Side-chain replacements in a nanobody against a phosphopantetheine-binding protein

The target was a bacterial phosphopantetheine-binding protein, or one domain of it: MAVTANDVLELMKEAGIKASVVASLKNDVPLLSQGMDSLDIPIVAAAVEAKYGVKLSSAQSSQLKTINDLAAFLSK

The starting nanobody, numbered sequentially along its chain, was: QVQLQESGGGLVQPGGSLRLSCAASGTSFRYSNYGWYRQAPGKERELVASIDRLGITWYAESVEGRFTISRDNVKNTLYLQMNSLKPEDTAMYYCRDGRTKSWGQGTQVTVSS

Folding the sequences together gives this model.
Amino acid sequence: MAVTANDVLELMKEAGIKASVVASLKNDVPLLSQGMDSLDIPIVAAAVEAKYGVKLSSAQSSQLKTINDLAAFLSK
Amino acid sequence: QVQLQESGGGLVQPGGSLRLSCAASGTSFRYSNYGWYRQAPGKERELVASIDRLGITWYAESVEGRFTISRDNVKNTLYLQMNSLKPEDTAMYYCRDGRTKSWGQGTQVTVSS
């Protein structure tokens, strides 16, 4: 039941993040430091909850800054 | 050019309700994600609700259970239903198109205690 970085990237595209933006994202760089909009973060968080049934608290959101962090968290 | 026009703000008593609208033009509305932000005097602009193109919503903790974001893809209009309003909700409210990064001009909501 492993969630990969690619699974997260695909989820972001399904949630409506522009495909060219998703393609340029680096998996180990904080999302906000690589051109993601402030609106995109809650949209991704809501999509994660919808697909995986996991609600990200504000504390978890502050600690889960990269695609790799999120994939690792969801793999537990 | 994308234009976003907010309306529906006003003065309301605590416990009251308002419904904000954001009319979008010059955009492919149904393919974009939207958010309502607010900026209170002396504070930073903050996201209070978002809705993706599939209708999945997110709410800030301070408004969850009281505010409802919705969209009408036929009328290209975003809505924010605000119930049980508190003085702390007093702010200028803005809509934002997440695809184009566009802002509206804002509509003032004032909740008088």

All structures and effects on binding were computed rather than measured.

The first design, L54S in the nanobody's CDR2, was predicted to stabilize the complex and became the incumbent, the design to build on and beat. Leucine and serine both merely grazed target E14, so the contacts did not explain the gain.

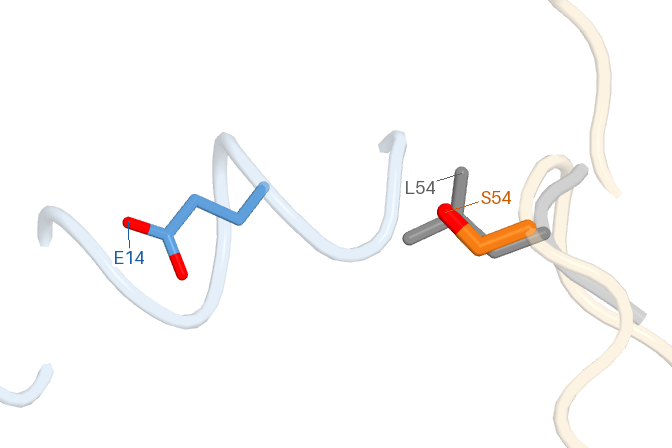
L54S beside target E14, with the old side chain gray, the new one orange and the target blue. The close-ups each come from a single predicted structure, whose polar contacts are dashed; some don't hold up in repeat predictions, and the text doesn't count them.

Y31D in CDR1 left predicted stability about the same and was not kept. Both side chains only brushed target G16, suggesting a peripheral position.

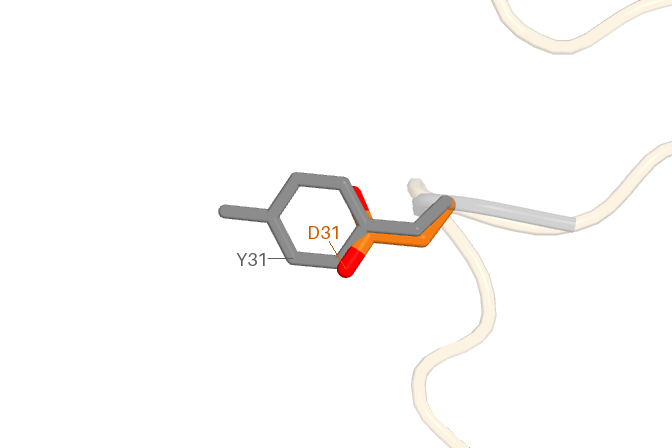
The Y31D replacement, with no target residue near enough to draw.

Together, R53S in CDR2 and G98S in CDR3 were predicted to destabilize the complex. The incumbent's R53 lay against target G16 and hydrogen-bonded to the backbone of target K13, while G98 skimmed target L39. The variant could not be placed reliably, leaving the cause unclear.

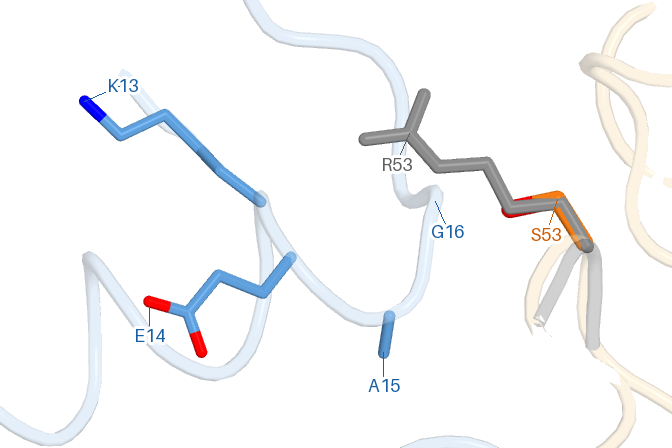
R53S laid onto the incumbent's pose, near target K13, E14, A15 and G16.

Pairing Y34W in CDR1 with D52S in CDR2 was predicted to stabilize the complex, and both were kept. Position 34 stayed marginal to target L39, whereas S52 retained contact with target I43 and added a hydrogen bond to the target's A15 backbone. Nanobody N33 exchanged its own bond there for bonds to target D40 and the G16 backbone. A hydroxyl may suit backbone carbonyls better than a carboxylate does, although neither replacement was tested alone.

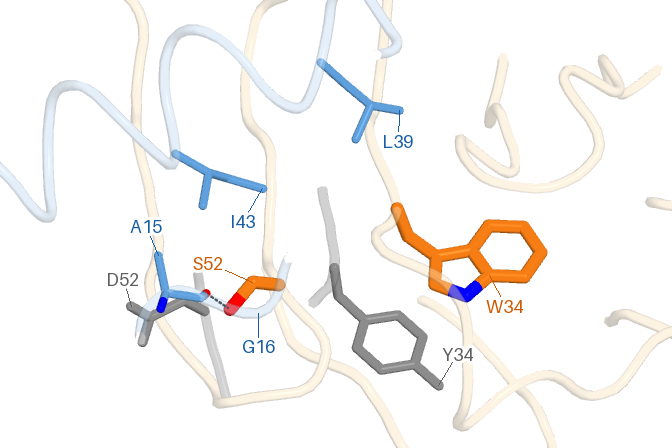
D52S and Y34W with target A15, G16, L39 and I43.

A design combining S52G, S54T, I56L and G98L was predicted to destabilize the complex greatly. In the incumbent, S52 and S54 bonded to the target backbone at E14 and A15, and I56 rested on target A15 and I43. Glycine necessarily removed one hydroxyl, but without a dependable model of the variant, no single replacement could be blamed.

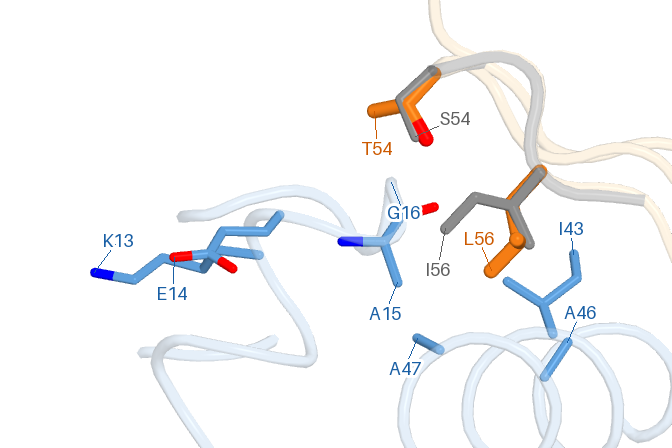
I56L and S54T laid onto the incumbent's pose, near target E14, A15 and I43.

N33D alone in CDR1 brought a large predicted destabilization, and no trustworthy binding arrangement emerged. The asparagine had bonded to target G16 and D40. Aspartate has nearly the same shape but lacks the amide's hydrogen-bond donor, and its charge would probably repel D40.

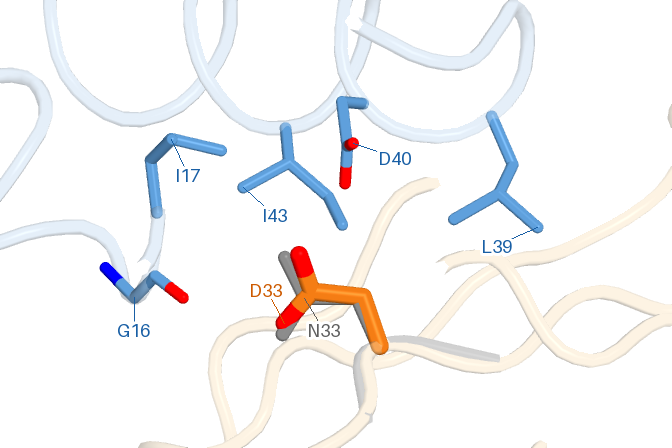
N33D laid onto the incumbent's pose, near target G16, D40 and I43.

N33T with G98S was predicted to destabilize the complex severely. T33 still bonded to target D40 but gave up the G16 bond and leaned on L39 instead of I43, perhaps because threonine has less reach. S98 settled against target D37 and L39, while nanobody Y37 and S50 lost hydrogen bonds to the target.

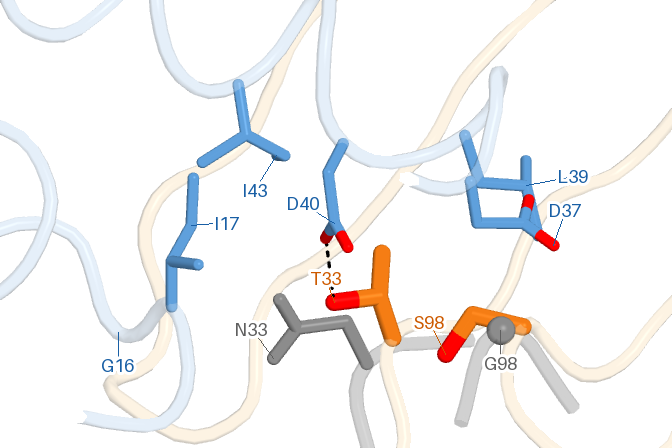
N33T and G98S with target G16, D37, L39, D40 and I43.

With R53S alone, predicted stability was essentially unchanged, and the incumbent stood. Arginine's packing against target G16 and K18 gave way to a serine hydrogen bond with the G16 backbone, apparently an even trade.

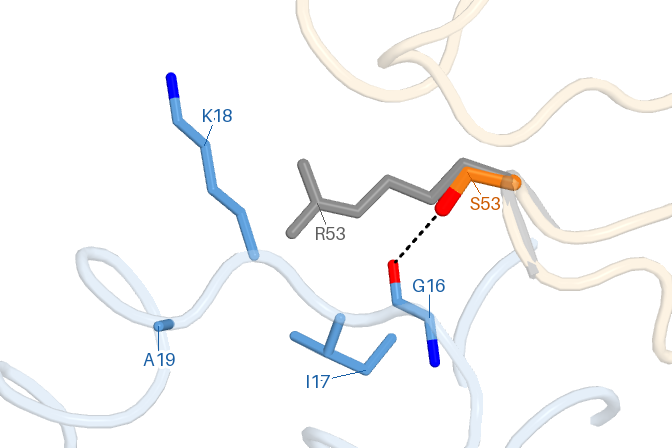
R53S beside target G16, I17, K18 and A19.

The CDR2 replacements S50G, R53S, S54A and I56V together made little difference to predicted stability and were not adopted. G50 lost a bond to the backbone of target L39, A54 traded its backbone bonds for packing on target A15, and V56 preserved contact with target A15 and I43. New packing, including nanobody W58 against target A46, may have offset the losses.

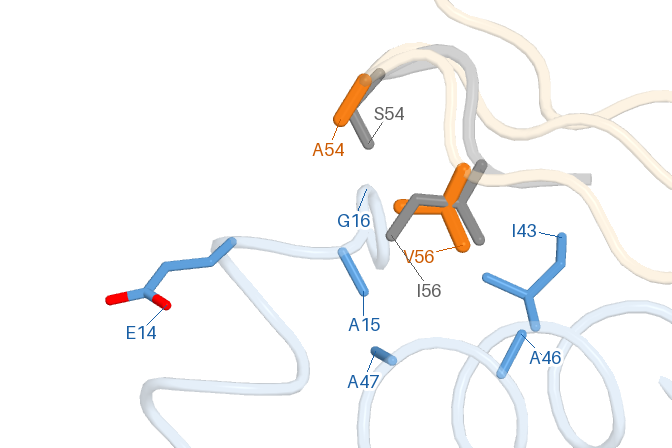
I56V and S54A with target E14, A15, I43 and A46.

For R53K with S54G, the prediction was a strongly destabilized complex. Lysine reached target G16 but not K18, glycine made no lasting contact, and nanobody S50 and I56 lost their holds on target L39 and I43, respectively. Since alanine had been tolerated at 54, glycine may have loosened the loop, though the lysine could also have contributed.

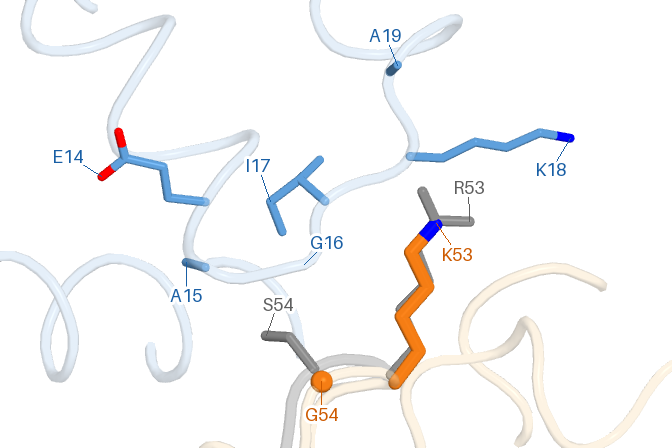
R53K and S54G with target E14, A15, G16 and K18.

The combination of Y31D, I56V, D97F and G98S was predicted to stabilize the complex and became the incumbent. In CDR3, S98 gained a hydrogen bond to target D40, and the R99 backbone gained one to target D37. V56 packed as isoleucine had, while D31 and F97 only grazed target K18 and L39, respectively. The new bonds may have outweighed the loss of framework Y37's contacts with target S38 and L39. G98S had appeared in two rejected designs, so any benefit from it seemed to depend on its companions.

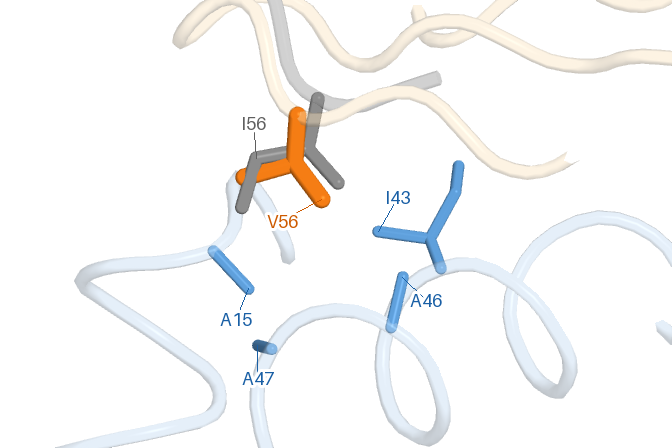
I56V with target A15, I43, A46 and A47.

Introducing G35R, S50P, R53K and R99Q into the nanobody was predicted to destabilize the complex sharply. The incumbent's S50 had touched target I43, and its R53 and R99 had bonded to the target backbone at G16 and G35. The variant yielded no reliable structure of the complex. A bulky arginine at 35 or a proline at 50 might have distorted the binding surface.

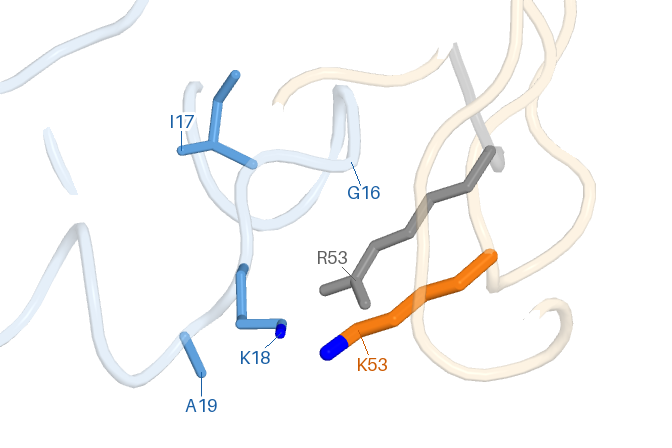
R53K near target G16, I17, K18 and A19.

On its own, N33T was predicted to destabilize the complex. Threonine again kept the bond to target D40 but lost G16 and I43, and nanobody S98 lost its D40 bond. Reaching D40 from position 33 was evidently not enough.

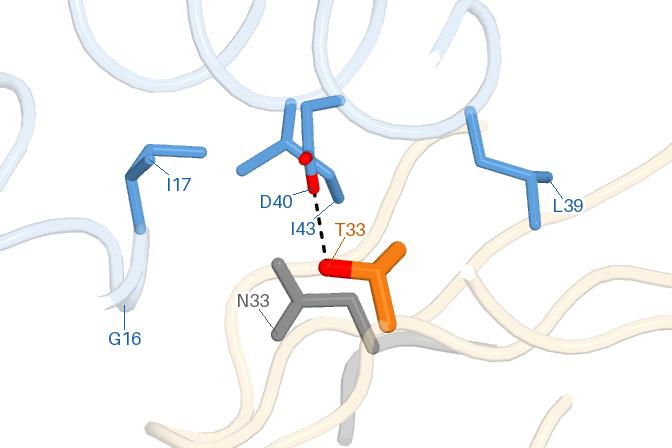
N33T among target G16, L39, D40 and I43.

N33M produced a large predicted destabilization. Methionine packed against target I17, D40 and I43 but made neither of asparagine's hydrogen bonds, and nanobody S98 again lost its bond. Nonpolar bulk seemed a poor substitute for the amide, even with a new salt bridge from nanobody R99 to target D40.

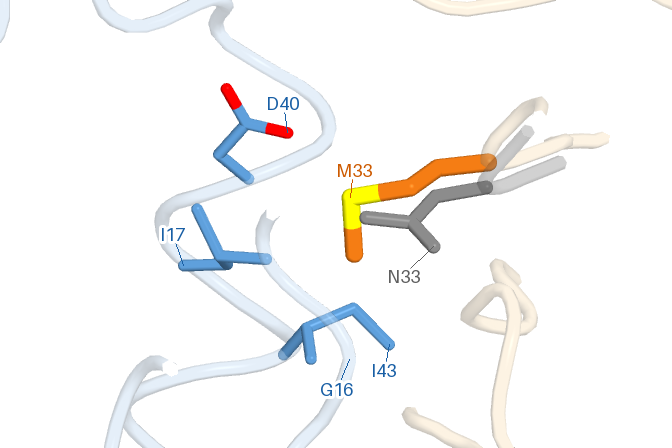
N33M among target G16, I17, D40 and I43.

A design carrying S54N, R96E, F97Y and R99Y was predicted to destabilize the complex. Y99 added contacts with target M36, D37 and D40, and Y97 remained marginal, but N54 lost the bond to target A15 and E96 forfeited the salt bridge to target D37. Charge reversal near that aspartate was a plausible cause, though not an isolated one.

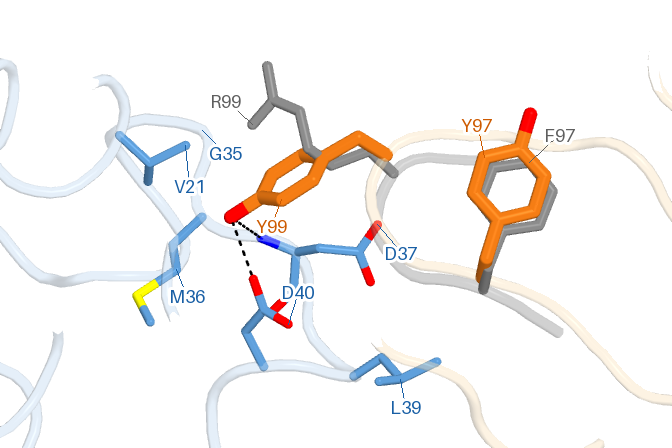
R99Y and F97Y with target M36, D37, L39 and D40.

S98G and R99E were jointly predicted to destabilize the complex. Glycine removed the bond to target D40, and E99 formed a salt bridge with target K18 in place of the bonds to target G35 and D37. The new ion pair apparently did not repay the lost hold on this acidic patch.

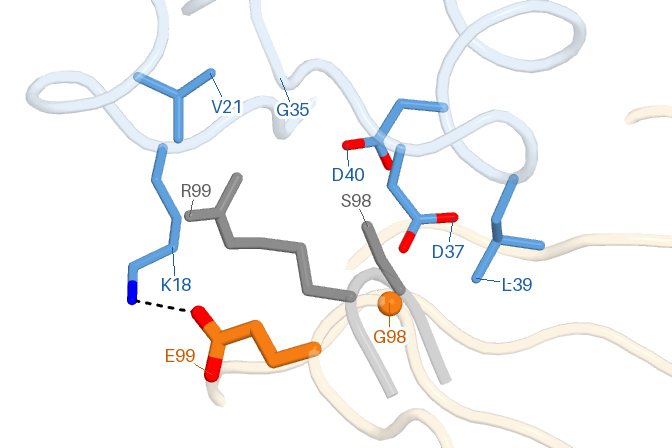
R99E and S98G with target K18, G35, D37 and D40.

Combining D31E, N33A, I51V and R53L was predicted to destabilize the complex greatly. E31 gained packing on target K18 and V51 stayed peripheral, but A33 touched only target L39 and L53 had no persistent partner. Nanobody S54 and S98 also lost bonds. Removal of the N33 amide was a likely contributor, given the single replacements there.

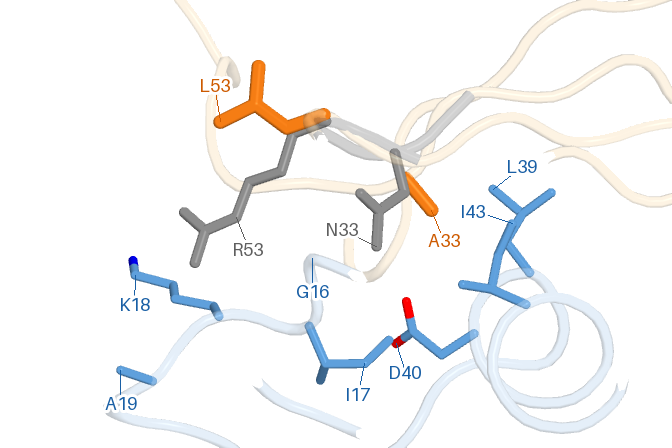
N33A and R53L with target G16, K18, L39, D40 and I43.

The best design overall carried Y31D, Y34W, D52S, L54S, I56V, D97F and G98S: QVQLQESGGGLVQPGGSLRLSCAASGTSFRDSNWGWYRQAPGKERELVASISRSGVTWYAESVEGRFTISRDNVKNTLYLQMNSLKPEDTAMYYCRFSRTKSWGQGTQVTVSS

Its complex was predicted to be far more stable than the starting one, with moderate confidence in the modelled interface.

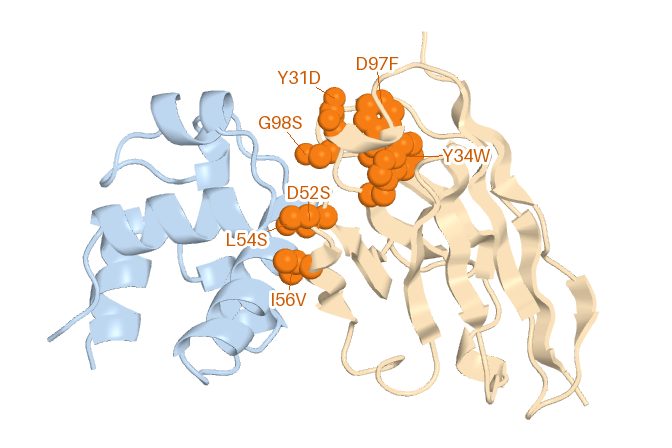
The whole final complex, with the target pale blue, the nanobody pale orange and side chains that differ from the start as orange spheres.

Above all, the predictions favored asparagine at binder position 33, bridging the target's G16 backbone and D40 while resting on I43. They also favored small side chains at 52 and 54, where serines bonded to the target backbone around E14 and A15. Hydrophobic binder residues L47, V56 and W58 covered target L39, P42, I43 and A15. Binder R96, S98 and R99 met the target's acidic D37 and D40 region with positive charge and hydrogen bonds, and framework E64 paired with target K55. Position 53 accepted arginine or serine. The predictions argued against any tested substitute for N33 and, less certainly because the replacements came in groups, against acidic residues at 96 or 99, glycine at 52 or 54, lysine at 53, proline at 50 and arginine at 35.